User: The target is a regulatory protein, or possibly one domain of it: MAVQLNTRVREASEYVFPVPPVAGAVPDTRRRAGAILAAWRVSPDVIEDALLVVSELLTNAIVHALPPAVLRLSWLRDAGLGTLHIEVTDAGPARTAGEPPAGIDPDEHGRGEGIVHALATRYGIHVRPGAVTRWADLVAV
The starting design is a 65-residue minibinder: GKSFEEEMYEFYMEHMEDPMDEFFAKFLDFLEESKEKGLITEEEYEELKKAHKGFAEYMKRELQQ

Backbone model:
């Protein structure tokens, strides 16, 4: 009787790596993330959404933050339900007194949140001294 | 000459597969070298160094749990 309550299989995978917080590195970072997720056997449709989310979170770090930046990917499977957790952590705003360089597109700032809102089941931001983390969960069956 | 951003991209590409603790230590050296090359000012270097130390400590705790 009690045996049935203790046989729940959970599988967890995680990969964390530094990412260049520069626009030229976004395609390379997407390819690396895609290969990791494929190796974890995340479905192609979820991977496509995840790479859009990765691109937007990384672009936000590029526009707003001091280096360095780190991408964390976590894949948790529990009872047939998969949750892909995506985080980009950076060192926070470039300067309290500084303004963004001329030519920064305000739409890029708002677009990133719009795409994450559209694709993620849950998302958020953690702000701490010296670290800002933006994260998103994509839930898959 | 290469810009700070170009040098940083090359640094990441060279070191991104290193153990994370090693990467953060080398990044601090990269910041000092960038200042000595004139790619960043002393004021920018101090700001980046302070941000880096806090960030590296935070990531160390988060990843070591």
């Amino acid at each position: 009787m009690a045996v049935q309550l203790n046989t729940r299989v959970r599988e967890a995978s995680e990969y964390v790596f530094p990412v260049p917080p520069v626009a030229g590195a976004v395609p390379d970072t997407r390819r690396r993330a895609g290969a990791i997720l494929a190796a974890w056997r995340v479905s192609p449709d979820v991977i496509e959404d995840a790479l859009l989310v990765v691109s937007e979170l990384l672009t936000n770090a590029i526009v707003h933050a001091l280096p360095p930046a780190v991408l964390r990917l976590s894949w948790l499977r529990d009872a047939g339900l998969g949750t892909l957790h995506i985080e980009v952590t950076d060192a926070g705003p470039a300067r309290t007194a500084g303004e963004p360089p001329a030519g920064i597109d305000p739409d890029e700032h708002g677009r990133g949140e719009g795409i994450v809102h559209a694709l993620a089941t849950r998302y958020g931001i953690h702000v701490r001294p010296g670290a800002v983390t933006r994260w998103a969960d994509l839930v898959a069956v | 000459g290469k810009s700070f951003e170009e040098e940083m991209y090359e640094f990441y590409m060279e070191h991104m597969e290193d153990p994370m603790d090693e990467f953060f230590a080398k990044f601090l050296d990269f910041l000092e070298e960038s200042k000595e090359k004139g790619l960043i000012t002393e004021e920018e270097y101090e700001e980046l160094k302070k941000a880096h130390k806090g960030f590296a400590e935070y990531m160390k705790r988060e990843l070591q749990q």
Where does it sit?

Model: Its three helices cover a proline-rich surface, formed by the target's Val16 to Val22 and Leu66 to Val70, and reach the strand carrying Thr89. All structures and outcomes here come from computation, not experiment.

User: What does the binder mutation F23M do?

Model: Phe23, in helix 2, rests on the target's Pro18. The mutation is predicted to be tolerated, without gain, so the starting design stays. Methionine reaches the same proline, suggesting that a ring is unnecessary here.

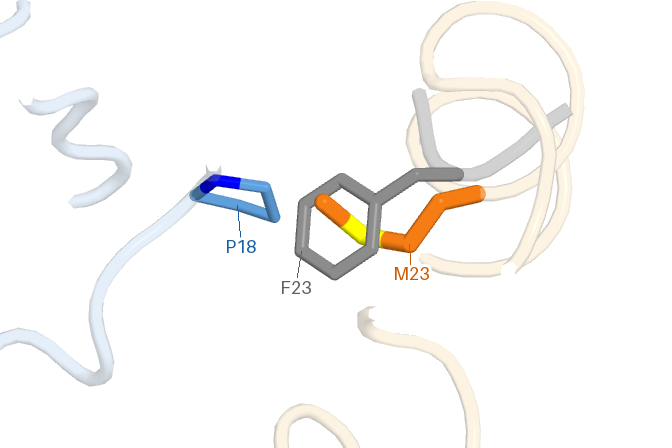
F23M is shown beside Pro18, with the old side chain gray, the new one orange and target residues blue. These views use one predicted model apiece and draw its polar contacts as dashes; the discussion ignores those that don't recur across predictions.

User: And L48F?

Model: Leu48, in helix 3, lies against the target's Leu66 and Pro67. This mutant comes out level in the prediction and is set aside. Phenylalanine touches only Leu66, so its extra bulk seems to add nothing.

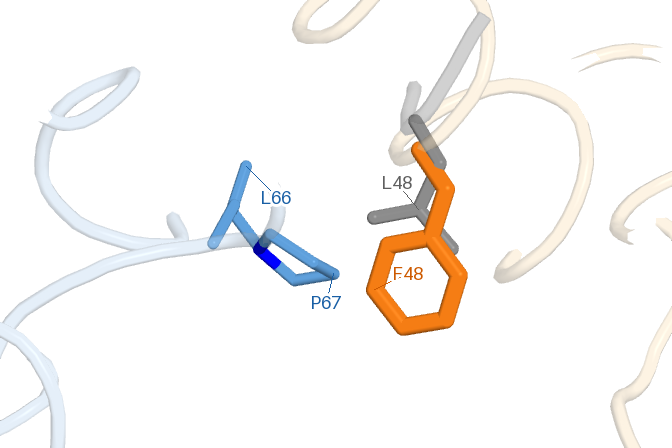
L48F is shown with the target's Leu66 and Pro67.

User: What about M20L?

Model: Met20, in helix 2, spans the target's Val16, Phe17, Pro18 and Val70. Leucine is predicted to be harmless, but is not adopted. It retains only Pro18, which is apparently enough.

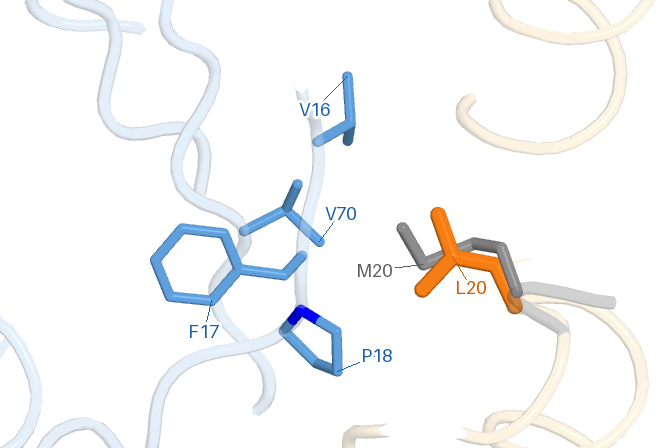
M20L appears with the target's Val16, Phe17, Pro18 and Val70.

User: How does E62A fare?

Model: Glu62, in helix 3, just grazes the target's Arg72. Alanine is predicted to be tolerated, leaving the starting design in place. It makes no lasting contact, so the glutamate probably contributes little overall.

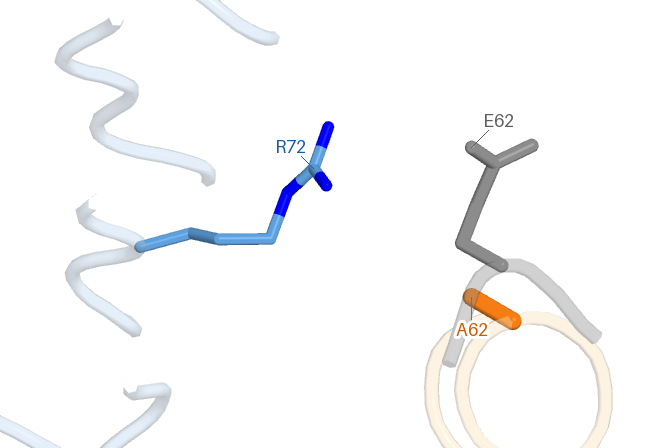
E62A is drawn with the target's Arg72.

User: And E62K?

Model: This replaces the same glutamate near the target's Arg72. The mutant comes out far ahead in the prediction and becomes the best design so far. Lys62 forms a salt bridge with the target's Glu87, although it lies near the like-charged Arg72 and the binder's Phe24 leaves the target's Pro68. Since merely removing the acid changes little, the new charge pair is the likely source of the gain.

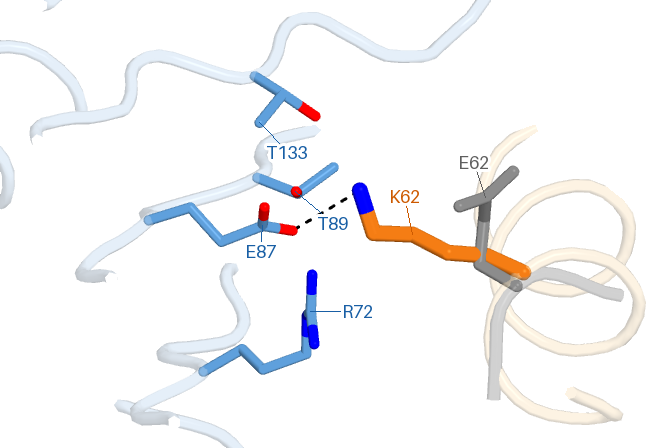
E62K appears among the target's Arg72, Glu87, Thr89 and Thr133.

User: With Lys62 in place, what does H52N do?

Model: His52, in helix 3, only brushes the target's Pro68. Asparagine is predicted to be advantageous, so the best design so far now carries E62K and H52N. Asn52 settles against Pro68, as do the binder's Phe24 and Phe27, and its Ala51 meets the target's Leu66. The smaller residue may let the helices seat better on this loop, though the binder's Tyr12, Met16 and Met20 give up some packing.

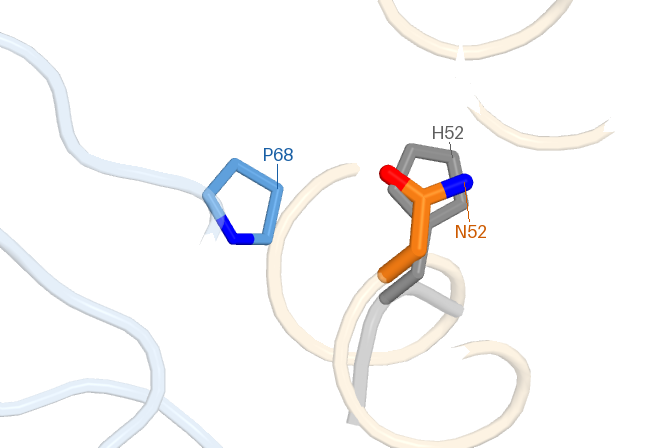
H52N is shown beside the target's Pro68.

User: What about E57K?

Model: Glu57, in helix 3, has no consistent contact with the target. The charge reversal is predicted to be harmless and is not carried forward. Lysine finds no partner either, so added positive charge alone does not seem to help.

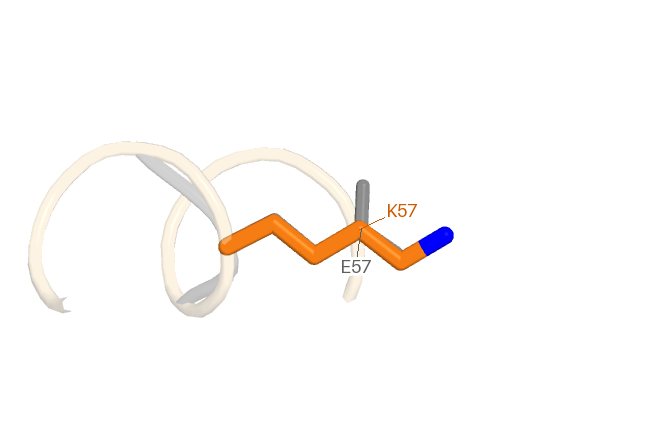
E57K is shown with no target residue near enough to draw.

User: What happens with E47F?

Model: Glu47, in helix 3, touches the target's Leu66 and Ala94 and hydrogen-bonds to the backbone of its Arg95. The mutation is predicted to be very damaging and is dropped. Phenylalanine keeps only Leu66. The binder's Tyr9 and Ala51 also lose packing, and its Tyr12 trades the target's Pro21 for Pro68, hinting that the bulky ring shifts the whole binder.

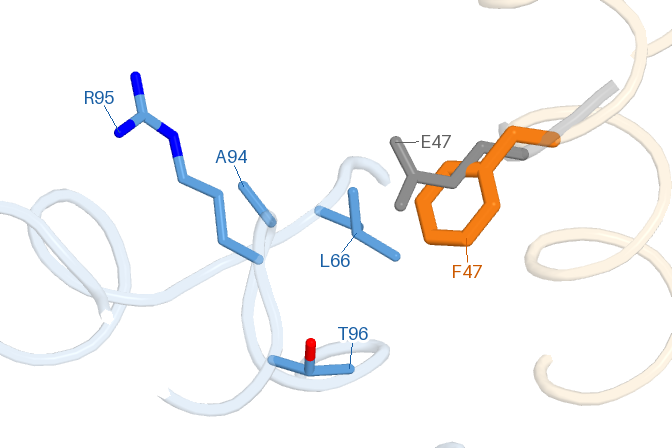
E47F is drawn with the target's Leu66, Ala94, Arg95 and Thr96.

User: And Y12F?

Model: Tyr12, in helix 1, lies along the target's Pro18 to Pro21 and hydrogen-bonds to the backbone of its Ala69. This mutant comes out behind the best design so far in the prediction and is discarded. The ring keeps most of its packing, exchanging Pro21 for Pro68, but the hydrogen bond is gone. The binder's Met16 and Met20 gain contacts while helix 3 loses some, so the hydroxyl probably helps position the binder.

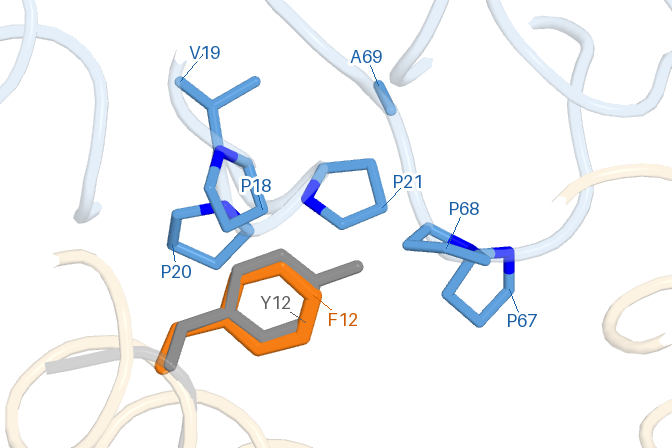
Y12F appears with the target's Pro18 to Pro21 and Pro67 to Ala69.

User: How about F27G?

Model: Phe27, in helix 2, covers the target's Pro67 and Pro68. Glycine is predicted to be very harmful, so Phe27 stays. The mutant cannot be placed reliably on the target, leaving its contacts unknown. Aromatic rings stack well on prolines, and glycine both removes that surface and may loosen the helix.

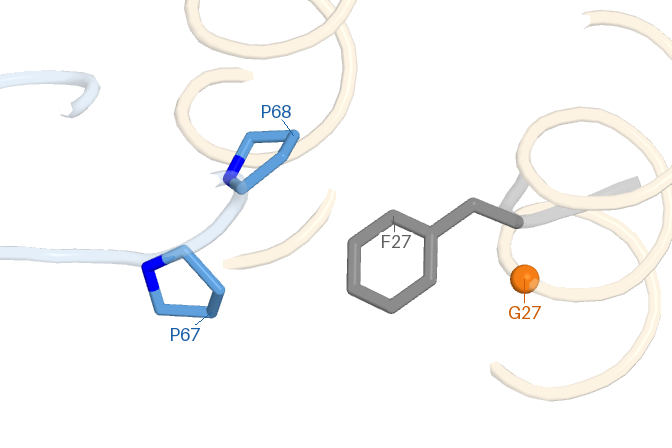
F27G is laid onto the earlier design's pose beside the target's Pro67 and Pro68.

User: What does E47I do?

Model: It replaces the glutamate that reaches the target's Leu66, Ala94 and Arg95 backbone. Isoleucine is predicted to be tolerated, though it is not kept. Like phenylalanine, it touches only Leu66. Losing the hydrogen bond therefore cannot by itself explain E47F, and the ring's size or shape is the likelier problem.

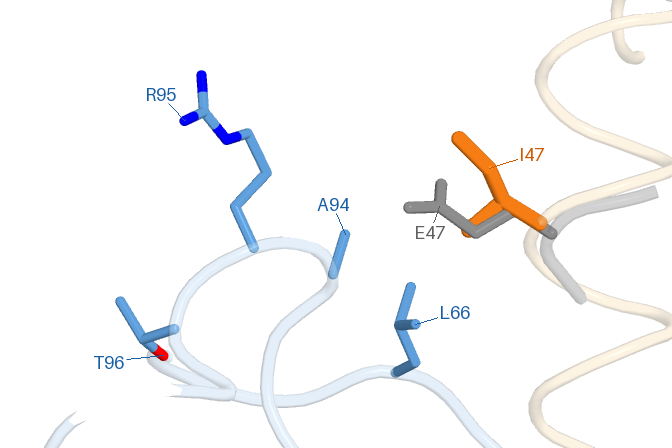
E47I is shown with the target's Leu66, Ala94, Arg95 and Thr96.

User: And N52V?

Model: Asn52 sits against the target's Pro68. The valine mutant comes out far behind in the prediction, so asparagine remains. Valine still touches Pro68, but the binder's Tyr12 loses its hydrogen bond to the target's Ala69. A side chain that branches next to the backbone may fit this spot poorly and disturb the binder's seating.

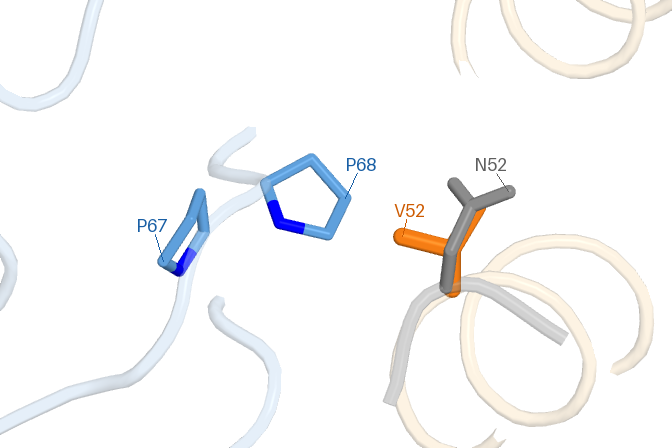
N52V is drawn beside the target's Pro67 and Pro68.

User: What about F24Q?

Model: Phe24, in helix 2, also leans on the target's Pro68. The mutation is predicted to be strongly damaging and is rejected. Glutamine makes no stable contact, and the binder's Asn52 loses Pro68 too. A flexible polar side chain is probably a poor substitute for the ring in this nonpolar cluster.

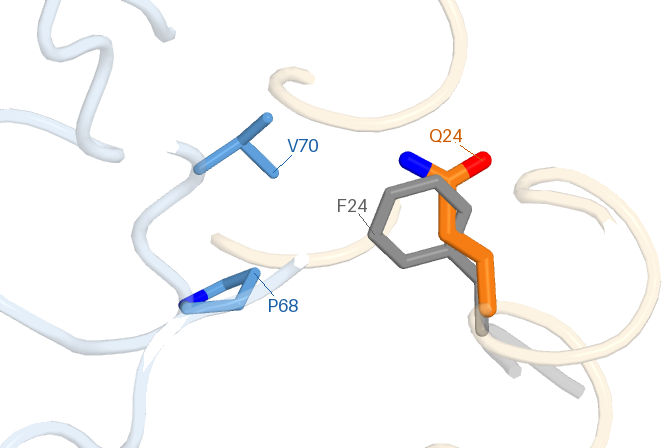
F24Q appears with the target's Pro68 and Val70.

User: How does M20V fare?

Model: In the best design so far, Met20 touches the target's Val16 and Pro18. Valine is predicted to be very harmful and is not retained. It loses both partners, and the binder's Asn52 slips off the target's Pro68. Leucine, tolerated in the starting design, still reaches Pro18, so valine is probably too short, and it may also suit the helix less well.

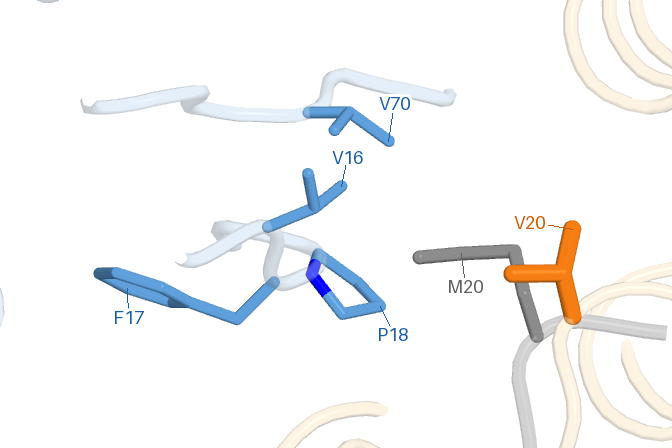
M20V is shown with the target's Val16, Phe17, Pro18 and Val70.

User: And F27M?

Model: This replaces the ring lying over the target's Pro67 and Pro68. In the prediction the mutant comes out far behind, and it is dropped. Methionine holds neither proline consistently. Together with F27G, this suggests that the site needs a broad, flat ring and that hydrophobicity alone is insufficient.

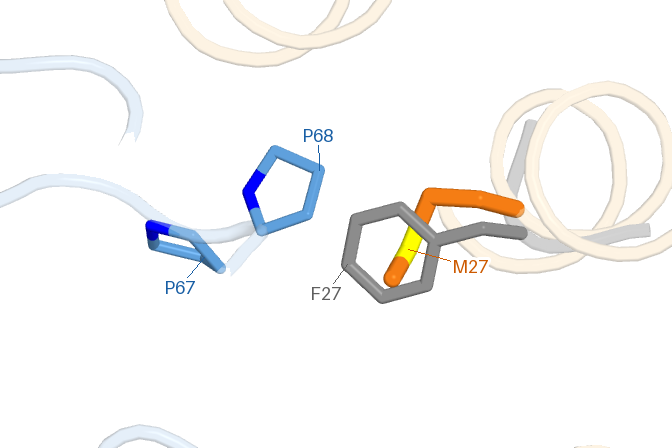
F27M is drawn with the target's Pro67 and Pro68.

User: What does A51Q do?

Model: Ala51, in helix 3, nestles against the target's Leu66. Glutamine is predicted to be severely damaging, so alanine stays. No dependable placement emerges, so contacts cannot explain the result. There may simply be no room for a longer side chain.

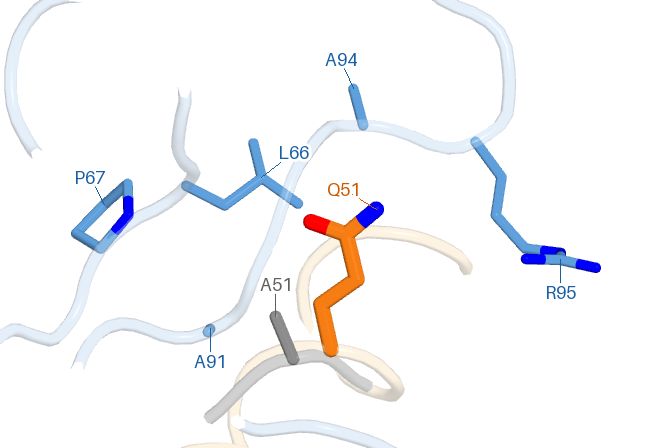
A51Q is laid onto the earlier design's pose near the target's Leu66, Pro67, Ala91, Ala94 and Arg95.

User: Which design is best overall?

Model: The one carrying E62K and H52N, which comes out far ahead of the start in the prediction and has a confidently modelled interface: GKSFEEEMYEFYMEHMEDPMDEFFAKFLDFLEESKEKGLITEEEYEELKKANKGFAEYMKRKLQQ

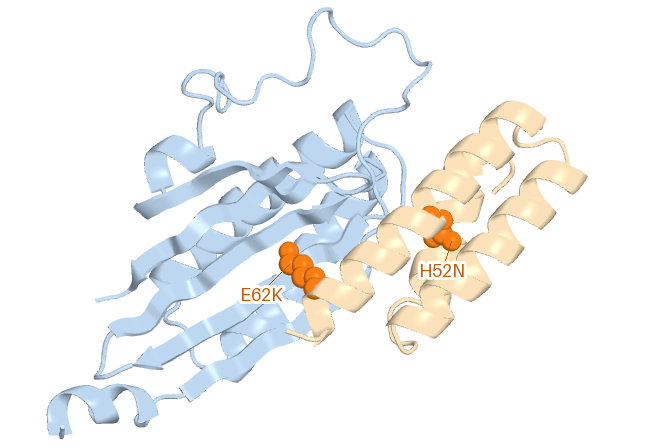
The whole complex shows the target in pale blue and the binder in pale orange, with the E62K and H52N side chains as orange spheres.

User: What does this target want from a binder?

Model: The predictions favor aromatic rings against its prolines: the binder's Phe24 and Phe27 over the target's Pro67 and Pro68 loop, and Tyr12 along Pro18 to Pro21, with its hydroxyl bonded to the target's Ala69 backbone. They also favor lysine at binder position 62 to pair with the target's Glu87, asparagine at 52, a small residue at 51, and a nonpolar side chain at 20 long enough to reach the target's Pro18. The binder's Phe55 packs broadly too, though no mutant tests it.

Binder positions 23, 48 and 57 accept the substitutions tried, and 47 accepts isoleucine. The predictions argue against removing the rings at 24 or 27 or the hydroxyl at 12, and against valine at 20 or 52, phenylalanine at 47 and glutamine at 51.